Side-chain changes in a minibinder for ribosomal protein uS7

The target is small ribosomal subunit protein uS7 from Treponema pallidum subsp. pallidum.

Target sequence: MGRKRRVSRRVPPPDARYNSVVLAKFICRMMLAGKKATAVGIMYDCLERIQQRTGEEPLPVFTKALENVKPAVEVKSRRVGGSTYQVPMEIRETRREALGMRWIIGAARRRSGRGMSERLAAEILDAYHSTGTAFKRKEDTHRMAEANKAFSHYRW

Starting binder sequence: GFSKYGKQMAEVSKNAKGEDPEDVAKKFKKILKAFKKKLKEAAEAAGDDEDDLDEINFMKKIYKNFAKGAKKFVKKLKKLEAKEAKHQ

Predicted complex (target, then binder):
């Protein structure tokens, strides 16, 4: 039985329409079964829907939505003196970006709606407005990491 | 989500001054039991979804820290109570 393989990630060239490397990375992460043209079509239709609904340039909306979802901290296991502790740790920017993109894509896929372009636009707009499933996941992560830190270091 | 359990643990910690350490322990136990139940429910709902399983694994780590921290917190309260009784 084979393990699920993760292809080493390379920095793609900027997308053709907005000349954005971040957008190109997002399209690559959304791609299924090597179908890049399908993912490109979904993304550009999504951005057009965002522009129609907001009247704003869609790339800045997407960028802010992604920033709102990126986690700043996660908890890692550490072994000290035979005991295992869970310690809050800051996340490197490349992993923050990867997690944020993954959370938006995953949340969009789980939404009800007709097509992926519609579902993705709704999720991105929710994240842009500091709500939605991906944003709430980031908020849960941060609030629980903060509670873990405060509780682990409690003093009278 | 899971955020309420962190808030509840922090609230018990902040209000613990002057409380019986065993009552504080019972409050922590109640919160941790609810948190563990929520984790079990989330795990059943997740199935094979990698993103949901990643979230559950993260929250399990937090649960373990809360459980260890609650025991240490109550132990410190009992030590403080014993010191206060000794100086009276």
């Amino acid at each position: 039985m084979g393990r699920k393989r993760r292809v080493s990630r390379r920095v793609p060239p900027p997308d053709a329409r907005y000349n954005s490397v971040v957008l190109a990375k997002f399209i690559c992460r959304m791609m299924l079964a090597g179908k890049k043209a399908t993912a490109v079509g979904i993304m550009y239709d999504c951005l057009e829907r965002i522009q129609q609904r907001t009247g704003e340039e869609p790339l800045p909306v997407f960028t802010k939505a992604l920033e709102n979802v990126k986690p700043a901290v996660e908890v890692k296991s550490r072994r000290v003196g035979g005991s295992t502790y869970q310690v809050p740790m800051e996340i490197r920017e490349t992993r923050r970006e990867a997690l944020g993109m993954r959370w938006i894509i995953g949340a969009a896929r789980r939404r009800s709606g007709r097509g992926m372009s519609e579902r993705l636009a709704a999720e991105i707009l929710d994240a842009y407005h500091s709500t939605g499933t991906a944003f709430k996941r980031k908020e849960d992560t941060h609030r629980m990491a903060e509670a873990n830190k405060a509780f682990s270091h409690y003093r009278w | 989500g899971f955020s309420k359990y962190g808030k509840q643990m922090a609230e018990v910690s902040k209000n613990a001054k002057g409380e019986d350490p065993e009552d504080v322990a019972k409050k922590f136990k109640k919160i941790l039991k609810a948190f563990k139940k929520k984790l079990k429910e989330a795990a059943e709902a997740a199935g094979d979804d990698e993103d949901d399983l990643d979230e559950i694994n993260f929250m399990k780590k937090i649960y373990k820290n809360f459980a260890k921290g609650a025991k240490k917190f109550v132990k410190k309260l009992k030590k403080l109570e014993a010191k206060e009784a000794k100086h009276q």

No measurements underlie the structures or binding outcomes here; all are computed predictions.

Is tyrosine in place of the binder's Asp51, with arginine in place of Ile62, a help, a hindrance, or neither?

Prediction: A hindrance. Both positions lie in helix 3, but neither this variant nor the starting binder can be placed reliably on the target, so contacts offer no explanation. The starting binder remains the parent sequence, the best so far and the basis for the next trial.

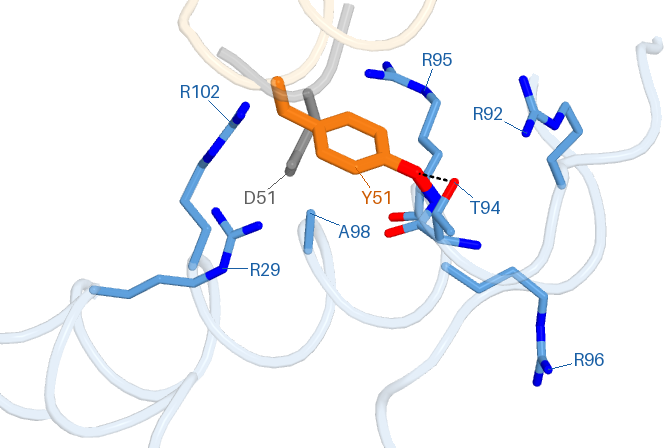
Tyrosine (orange) in place of Asp51 (gray, old binder overlaid on the new pose), with target residues in blue, including Arg95 and Arg102. In every panel, a dashed line is a polar contact in that particular model; the description keeps to bonds found in a majority of the models.

Could tyrosine in place of Phe58, in helix 3, weaken the interaction?

Prediction: Unlikely; it should strengthen it. The binder now takes a well-defined position, with Tyr58 against the target's Glu74 and Thr141 and hydrogen-bonded to the backbone of Val75. Tyrosine adds only a hydroxyl, which plausibly helps anchor the ring. The change is carried forward.

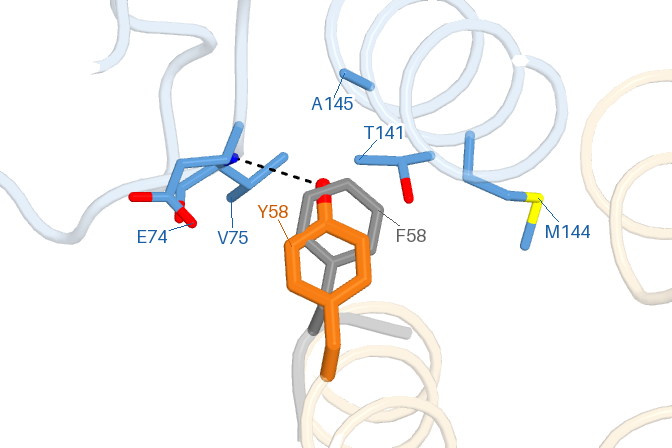
Tyrosine in place of Phe58, with target residues including Glu74, Val75 and Thr141.

Is glycine in place of Asp54, in helix 3, bad news for binding?

Prediction: Yes, binding suffers. Asp54 forms a salt bridge with the target's Arg102, whereas the variant's placement is uncertain. Glycine removes the charge and tends to loosen helices, and either effect could matter. The parent sequence stands.

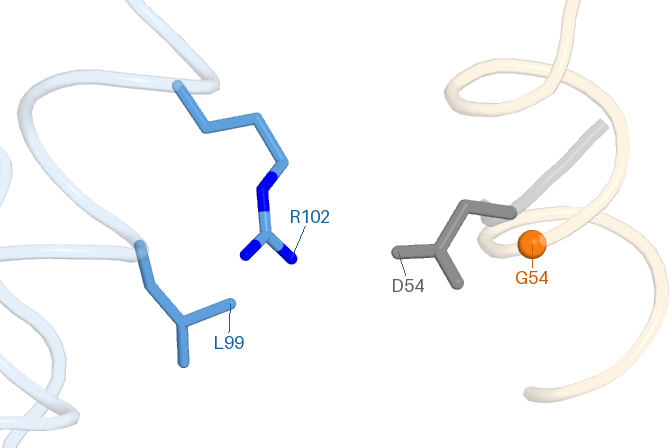
Glycine in place of Asp54, with the target's Leu99 and Arg102.

What would you expect from aspartate in place of Gly1, at the binder's tip, and serine in place of Phe66, in helix 3?

Prediction: Probably much weaker binding. Gly1 only grazes the target's Asp140, but Phe66 rests against its Met144, Ala147, Asn148 and Phe151. The variant has no dependable placement. Small, polar serine may leave that patch unfilled, though the new aspartate could also repel Asp140. Neither change is kept.

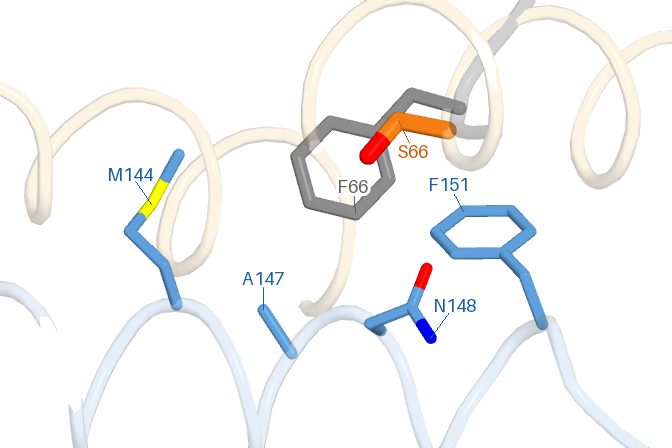
Serine in place of Phe66, overlaid on the earlier pose, with the target's Met144, Ala147, Asn148 and Phe151.

Glutamate in place of Asp54 and isoleucine in place of Phe73, both in helix 3: keep or toss?

Prediction: Keep; binding improves greatly. Where Asp54 pairs only with the target's Arg102, the longer glutamate also reaches Arg95. Ile73 retains the contact with the target's Trp156 and adds Phe151. The binder's Ser13 and Ala16 also engage Trp156, and Lys14 meets the target's Tyr154. Binder Lys7 is no longer close to the like-charged target Arg143, though Phe66 loses the target's Met144. Both changes enter the parent sequence, and their contributions cannot be separated.

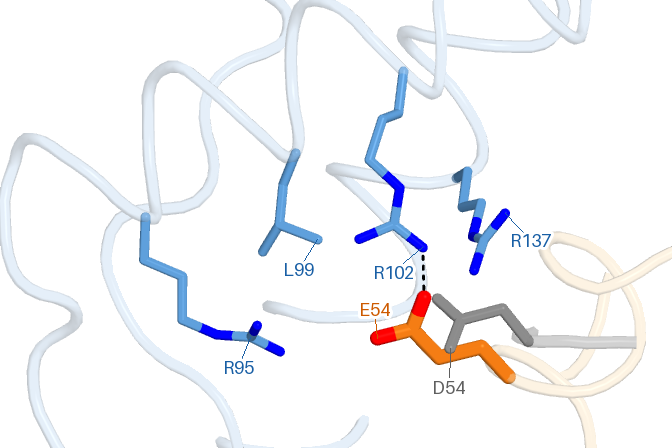
Glutamate in place of Asp54, with the target's Arg95, Leu99, Arg102 and Arg137.

What is your verdict on leucine in place of Phe2, in helix 1, and threonine in place of Ile62, in helix 3?

Prediction: Highly detrimental. In the parent sequence, the backbone of Phe2 hydrogen-bonds to the target's Asp140, and Ile62 lies against its Val75 and Met144. The variant cannot be positioned with confidence. Threonine may be too small and polar for those hydrophobic neighbours, but leucine could share the blame. Both are dropped.

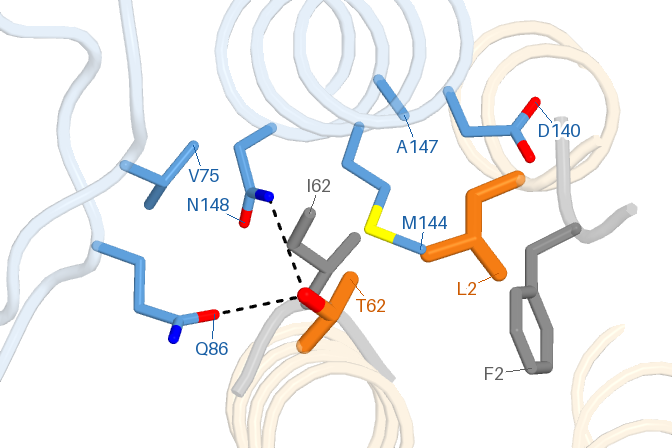
Threonine in place of Ile62 and leucine in place of Phe2, with target residues including Val75, Asp140 and Met144.

Would you call glutamate in place of Lys7, in helix 1, with arginine in place of Glu55, in helix 3, a help, a hindrance, or neither?

Prediction: A help. Lys7 merely brushes the target's Ala147, while Glu7 forms a salt bridge with its Arg143. Glu55 sits near the target's similarly negative Asp140, and Arg55 turns that encounter into a salt bridge, although it lies against the target's positive Arg137. Better overall charge matching is a likely explanation. Both changes are carried forward.

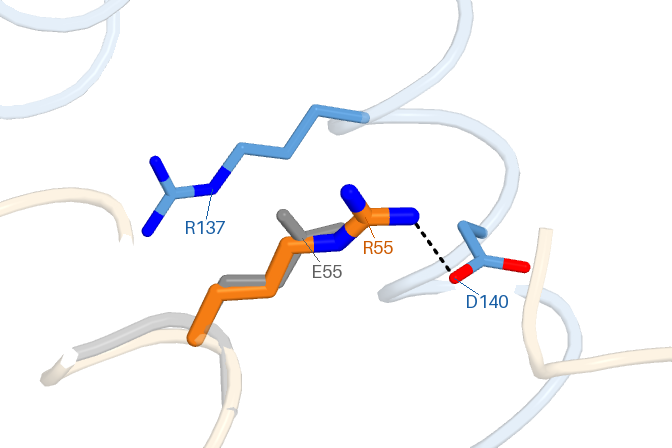
Arginine in place of Glu55, with the target's Arg137 and Asp140.

Could asparagine in place of Ser3 and methionine in place of Lys14, both in helix 1, weaken the interaction?

Prediction: Yes, they likely weaken it. Asn3 keeps one hydrogen bond to the target's Asp140, but the backbone bonds from binder positions 2 and 3 disappear. Met14 gives up lysine's contact with the target's Tyr154 and only skims Ala150 and Trp156. Compact serine may let the helix sit closer to Asp140. The parent sequence is retained.

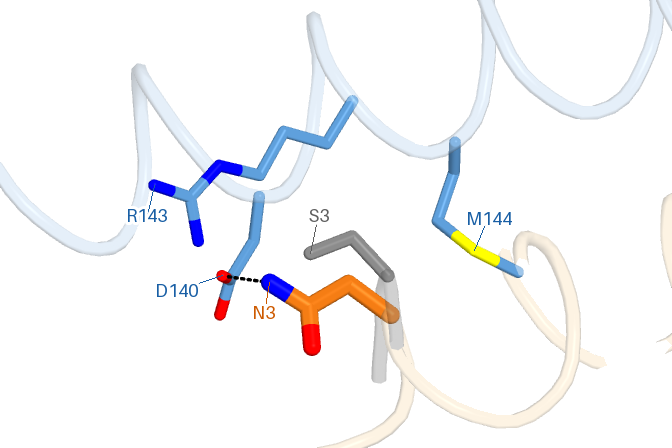
Asparagine in place of Ser3, with the target's Asp140, Arg143 and Met144.

Staying in helix 1, is leucine in place of Met9, with isoleucine in place of Ala10, bad news?

Prediction: Yes, binding declines. Both positions still touch the target's Phe151, and Ile10 adds Ala147. Yet despite some new contacts from helix 3, the binder's Glu7 loses its salt bridge to the target's Arg143, and Ser3 loses packing against Asp140. Extra bulk may shift helix 1. Neither change is adopted.

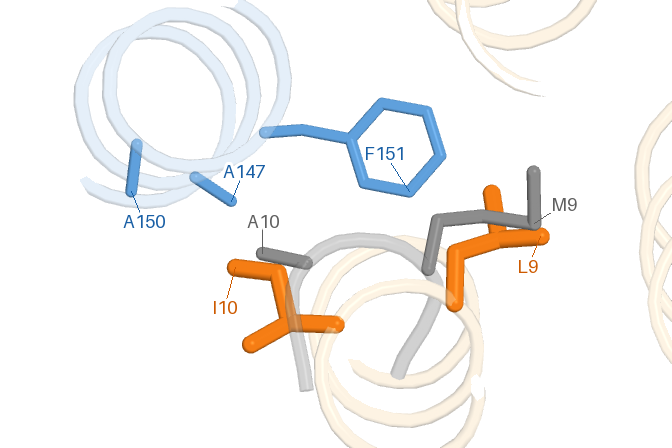
Isoleucine in place of Ala10 and leucine in place of Met9, with the target's Ala147, Ala150 and Phe151.

What, if anything, should asparagine in place of Tyr58 and serine in place of Ala70, both in helix 3, do to binding?

Prediction: Probably strengthen it. The local contacts do not explain this. Asn58 gives up tyrosine's packing and hydrogen bonds and only grazes the target's Val75 and Gln86, while position 70 scarcely meets Phe151 either way. Elsewhere, the binder's Asp51 gains packing on the target's Arg102 and a salt bridge with Arg137, while Glu54 loses its bridge to Arg95, so the helix may settle differently. Both changes join the parent sequence.

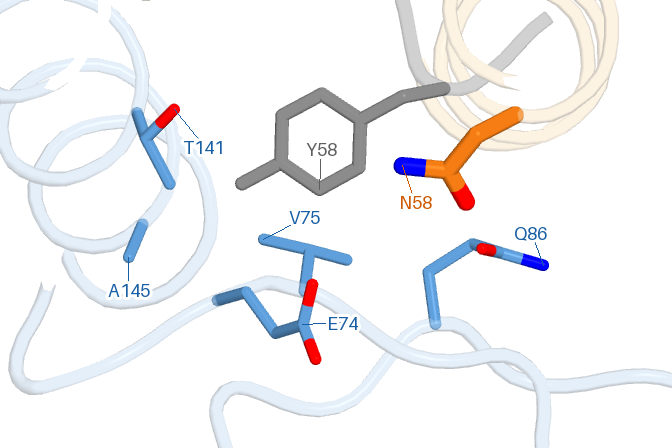
Asparagine in place of Tyr58, with target residues including Glu74, Val75, Gln86 and Thr141.

Asparagine in place of Phe2, in helix 1, and tyrosine in place of Lys76, in helix 3: keep or toss?

Prediction: Toss; binding worsens sharply. Lys76 lies along the target's Trp156 and hydrogen-bonds to its backbone, while Phe2 makes its backbone bond to Asp140. The variant's placement is unreliable. Trp156 ends the target chain, where a flexible, positive lysine may fit better than tyrosine, but losing Phe2 could matter too.

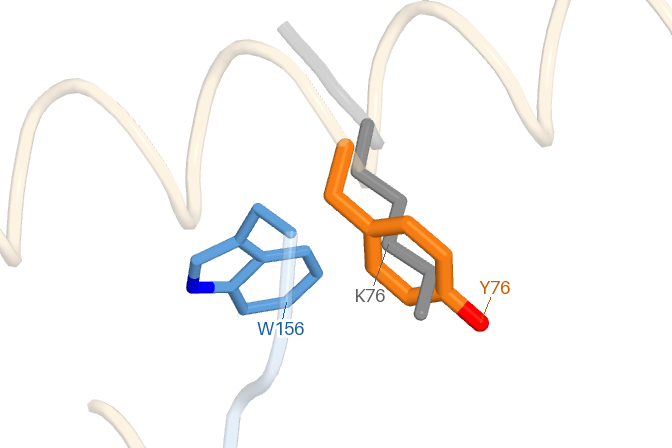
Tyrosine in place of Lys76, with the target's Trp156.

Your verdict on glutamine in place of Asn58, in helix 3?

Prediction: Neutral. Asparagine hardly reaches the target's Val75 and Gln86, and the longer glutamine finds no lasting partner. Neither amide seems to contribute much directly, and the parent sequence keeps Asn58.

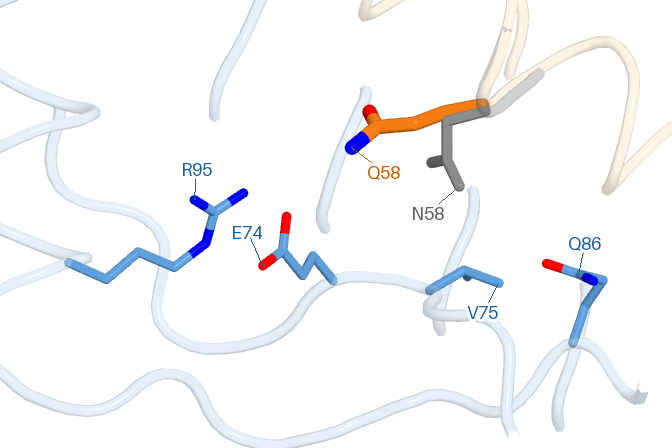
Glutamine in place of Asn58, with the target's Glu74, Val75, Gln86 and Arg95.

Does isoleucine in place of Ala10, with phenylalanine in place of Lys14, help, hinder, or do neither?

Prediction: This helix 1 pair hinders binding severely. Ala10 nestles against the target's Ala150 and Phe151, whereas Ile10 trades Phe151 for Ala147. Phe14 loses the target's Tyr154 without a steady replacement. Both trials containing Ile10 fare worse, suggesting that space is tight, though neither isolates it. The parent sequence stays.

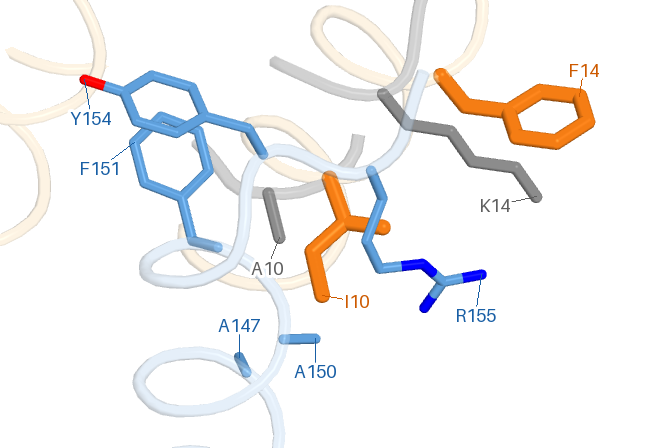
Isoleucine in place of Ala10 and phenylalanine in place of Lys14, with target residues including Ala147, Ala150, Phe151 and Tyr154.

Could asparagine in place of Gly1, at the tip, and tyrosine in place of Leu80, in helix 3, weaken the interaction?

Prediction: Unlikely; it should stay similar. Asn1 meets the target's Asp140 more fully than glycine does, while Tyr80 loses leucine's contact with its Trp156. These effects may cancel, or both may be minor. Neither change is carried forward.

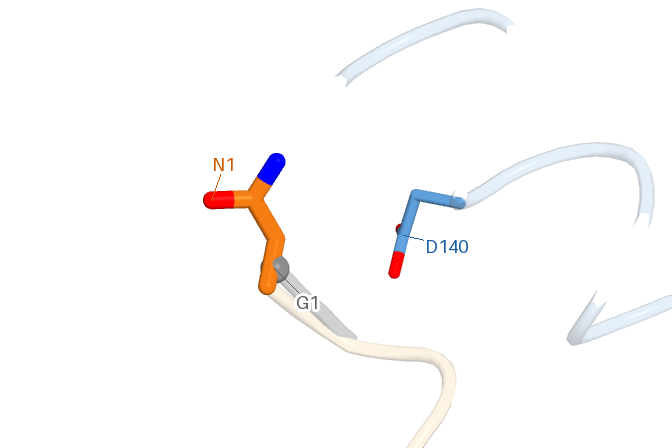
Asparagine in place of Gly1, with the target's Asp140.

Is tyrosine in place of Lys14, in helix 1, bad news for binding?

Prediction: No, it is neutral news. Tyr14 leaves the target's Tyr154 and just brushes Trp156, but the binder's Ile73 picks up Tyr154, perhaps compensating. Lysine stays.

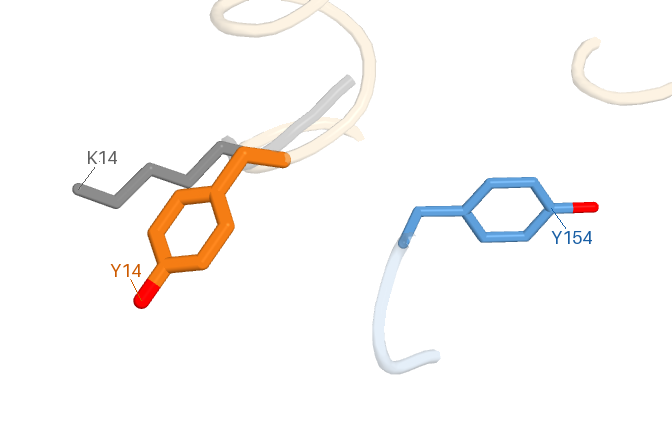
Tyrosine in place of Lys14, with the target's Tyr154.

The best design overall comes from the tenth trial and is predicted to bind far better than the start. It carries Glu7, Glu54, Arg55, Asn58, Ser70 and Ile73.

Final binder sequence: GFSKYGEQMAEVSKNAKGEDPEDVAKKFKKILKAFKKKLKEAAEAAGDDEDDLERINNMKKIYKNFAKGSKKIVKKLKKLEAKEAKHQ

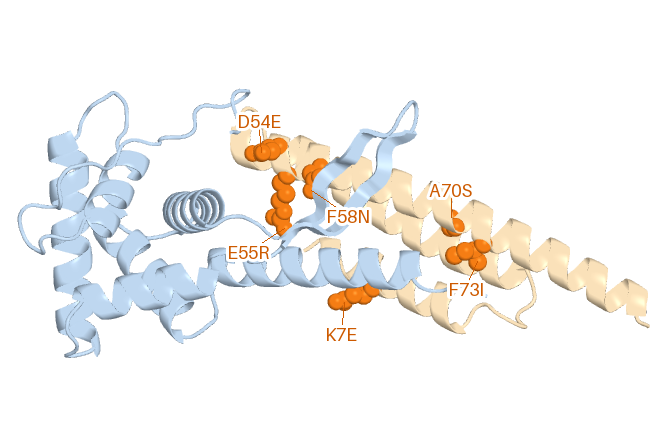
The final complex, with the target pale blue, the binder pale orange and side chains that differ from the start as orange spheres.

So what does this target want from a binder? The predictions favor hydrophobic cover for its Val75, Met144, Phe151 and Trp156, supplied by the binder's Ile62, Phe66 and Ile73, with Lys76 bonding to the end of the target chain. They also favor matched charges: acidic binder residues at 49, 51, 52 and 54 facing the target's Arg102, Arg110 and Arg137, glutamate at 7 beside its Arg143, and arginine at 55 opposite its Asp140. In helix 1, they favor keeping Phe2 and the small Ser3 and Ala10.

They disfavor glycine at binder position 54 and, on the less certain evidence of paired changes, small polar residues at 62 or 66 and extra bulk at 3 or 10. Positions 1, 14, 58 and 80 appear to tolerate some variation.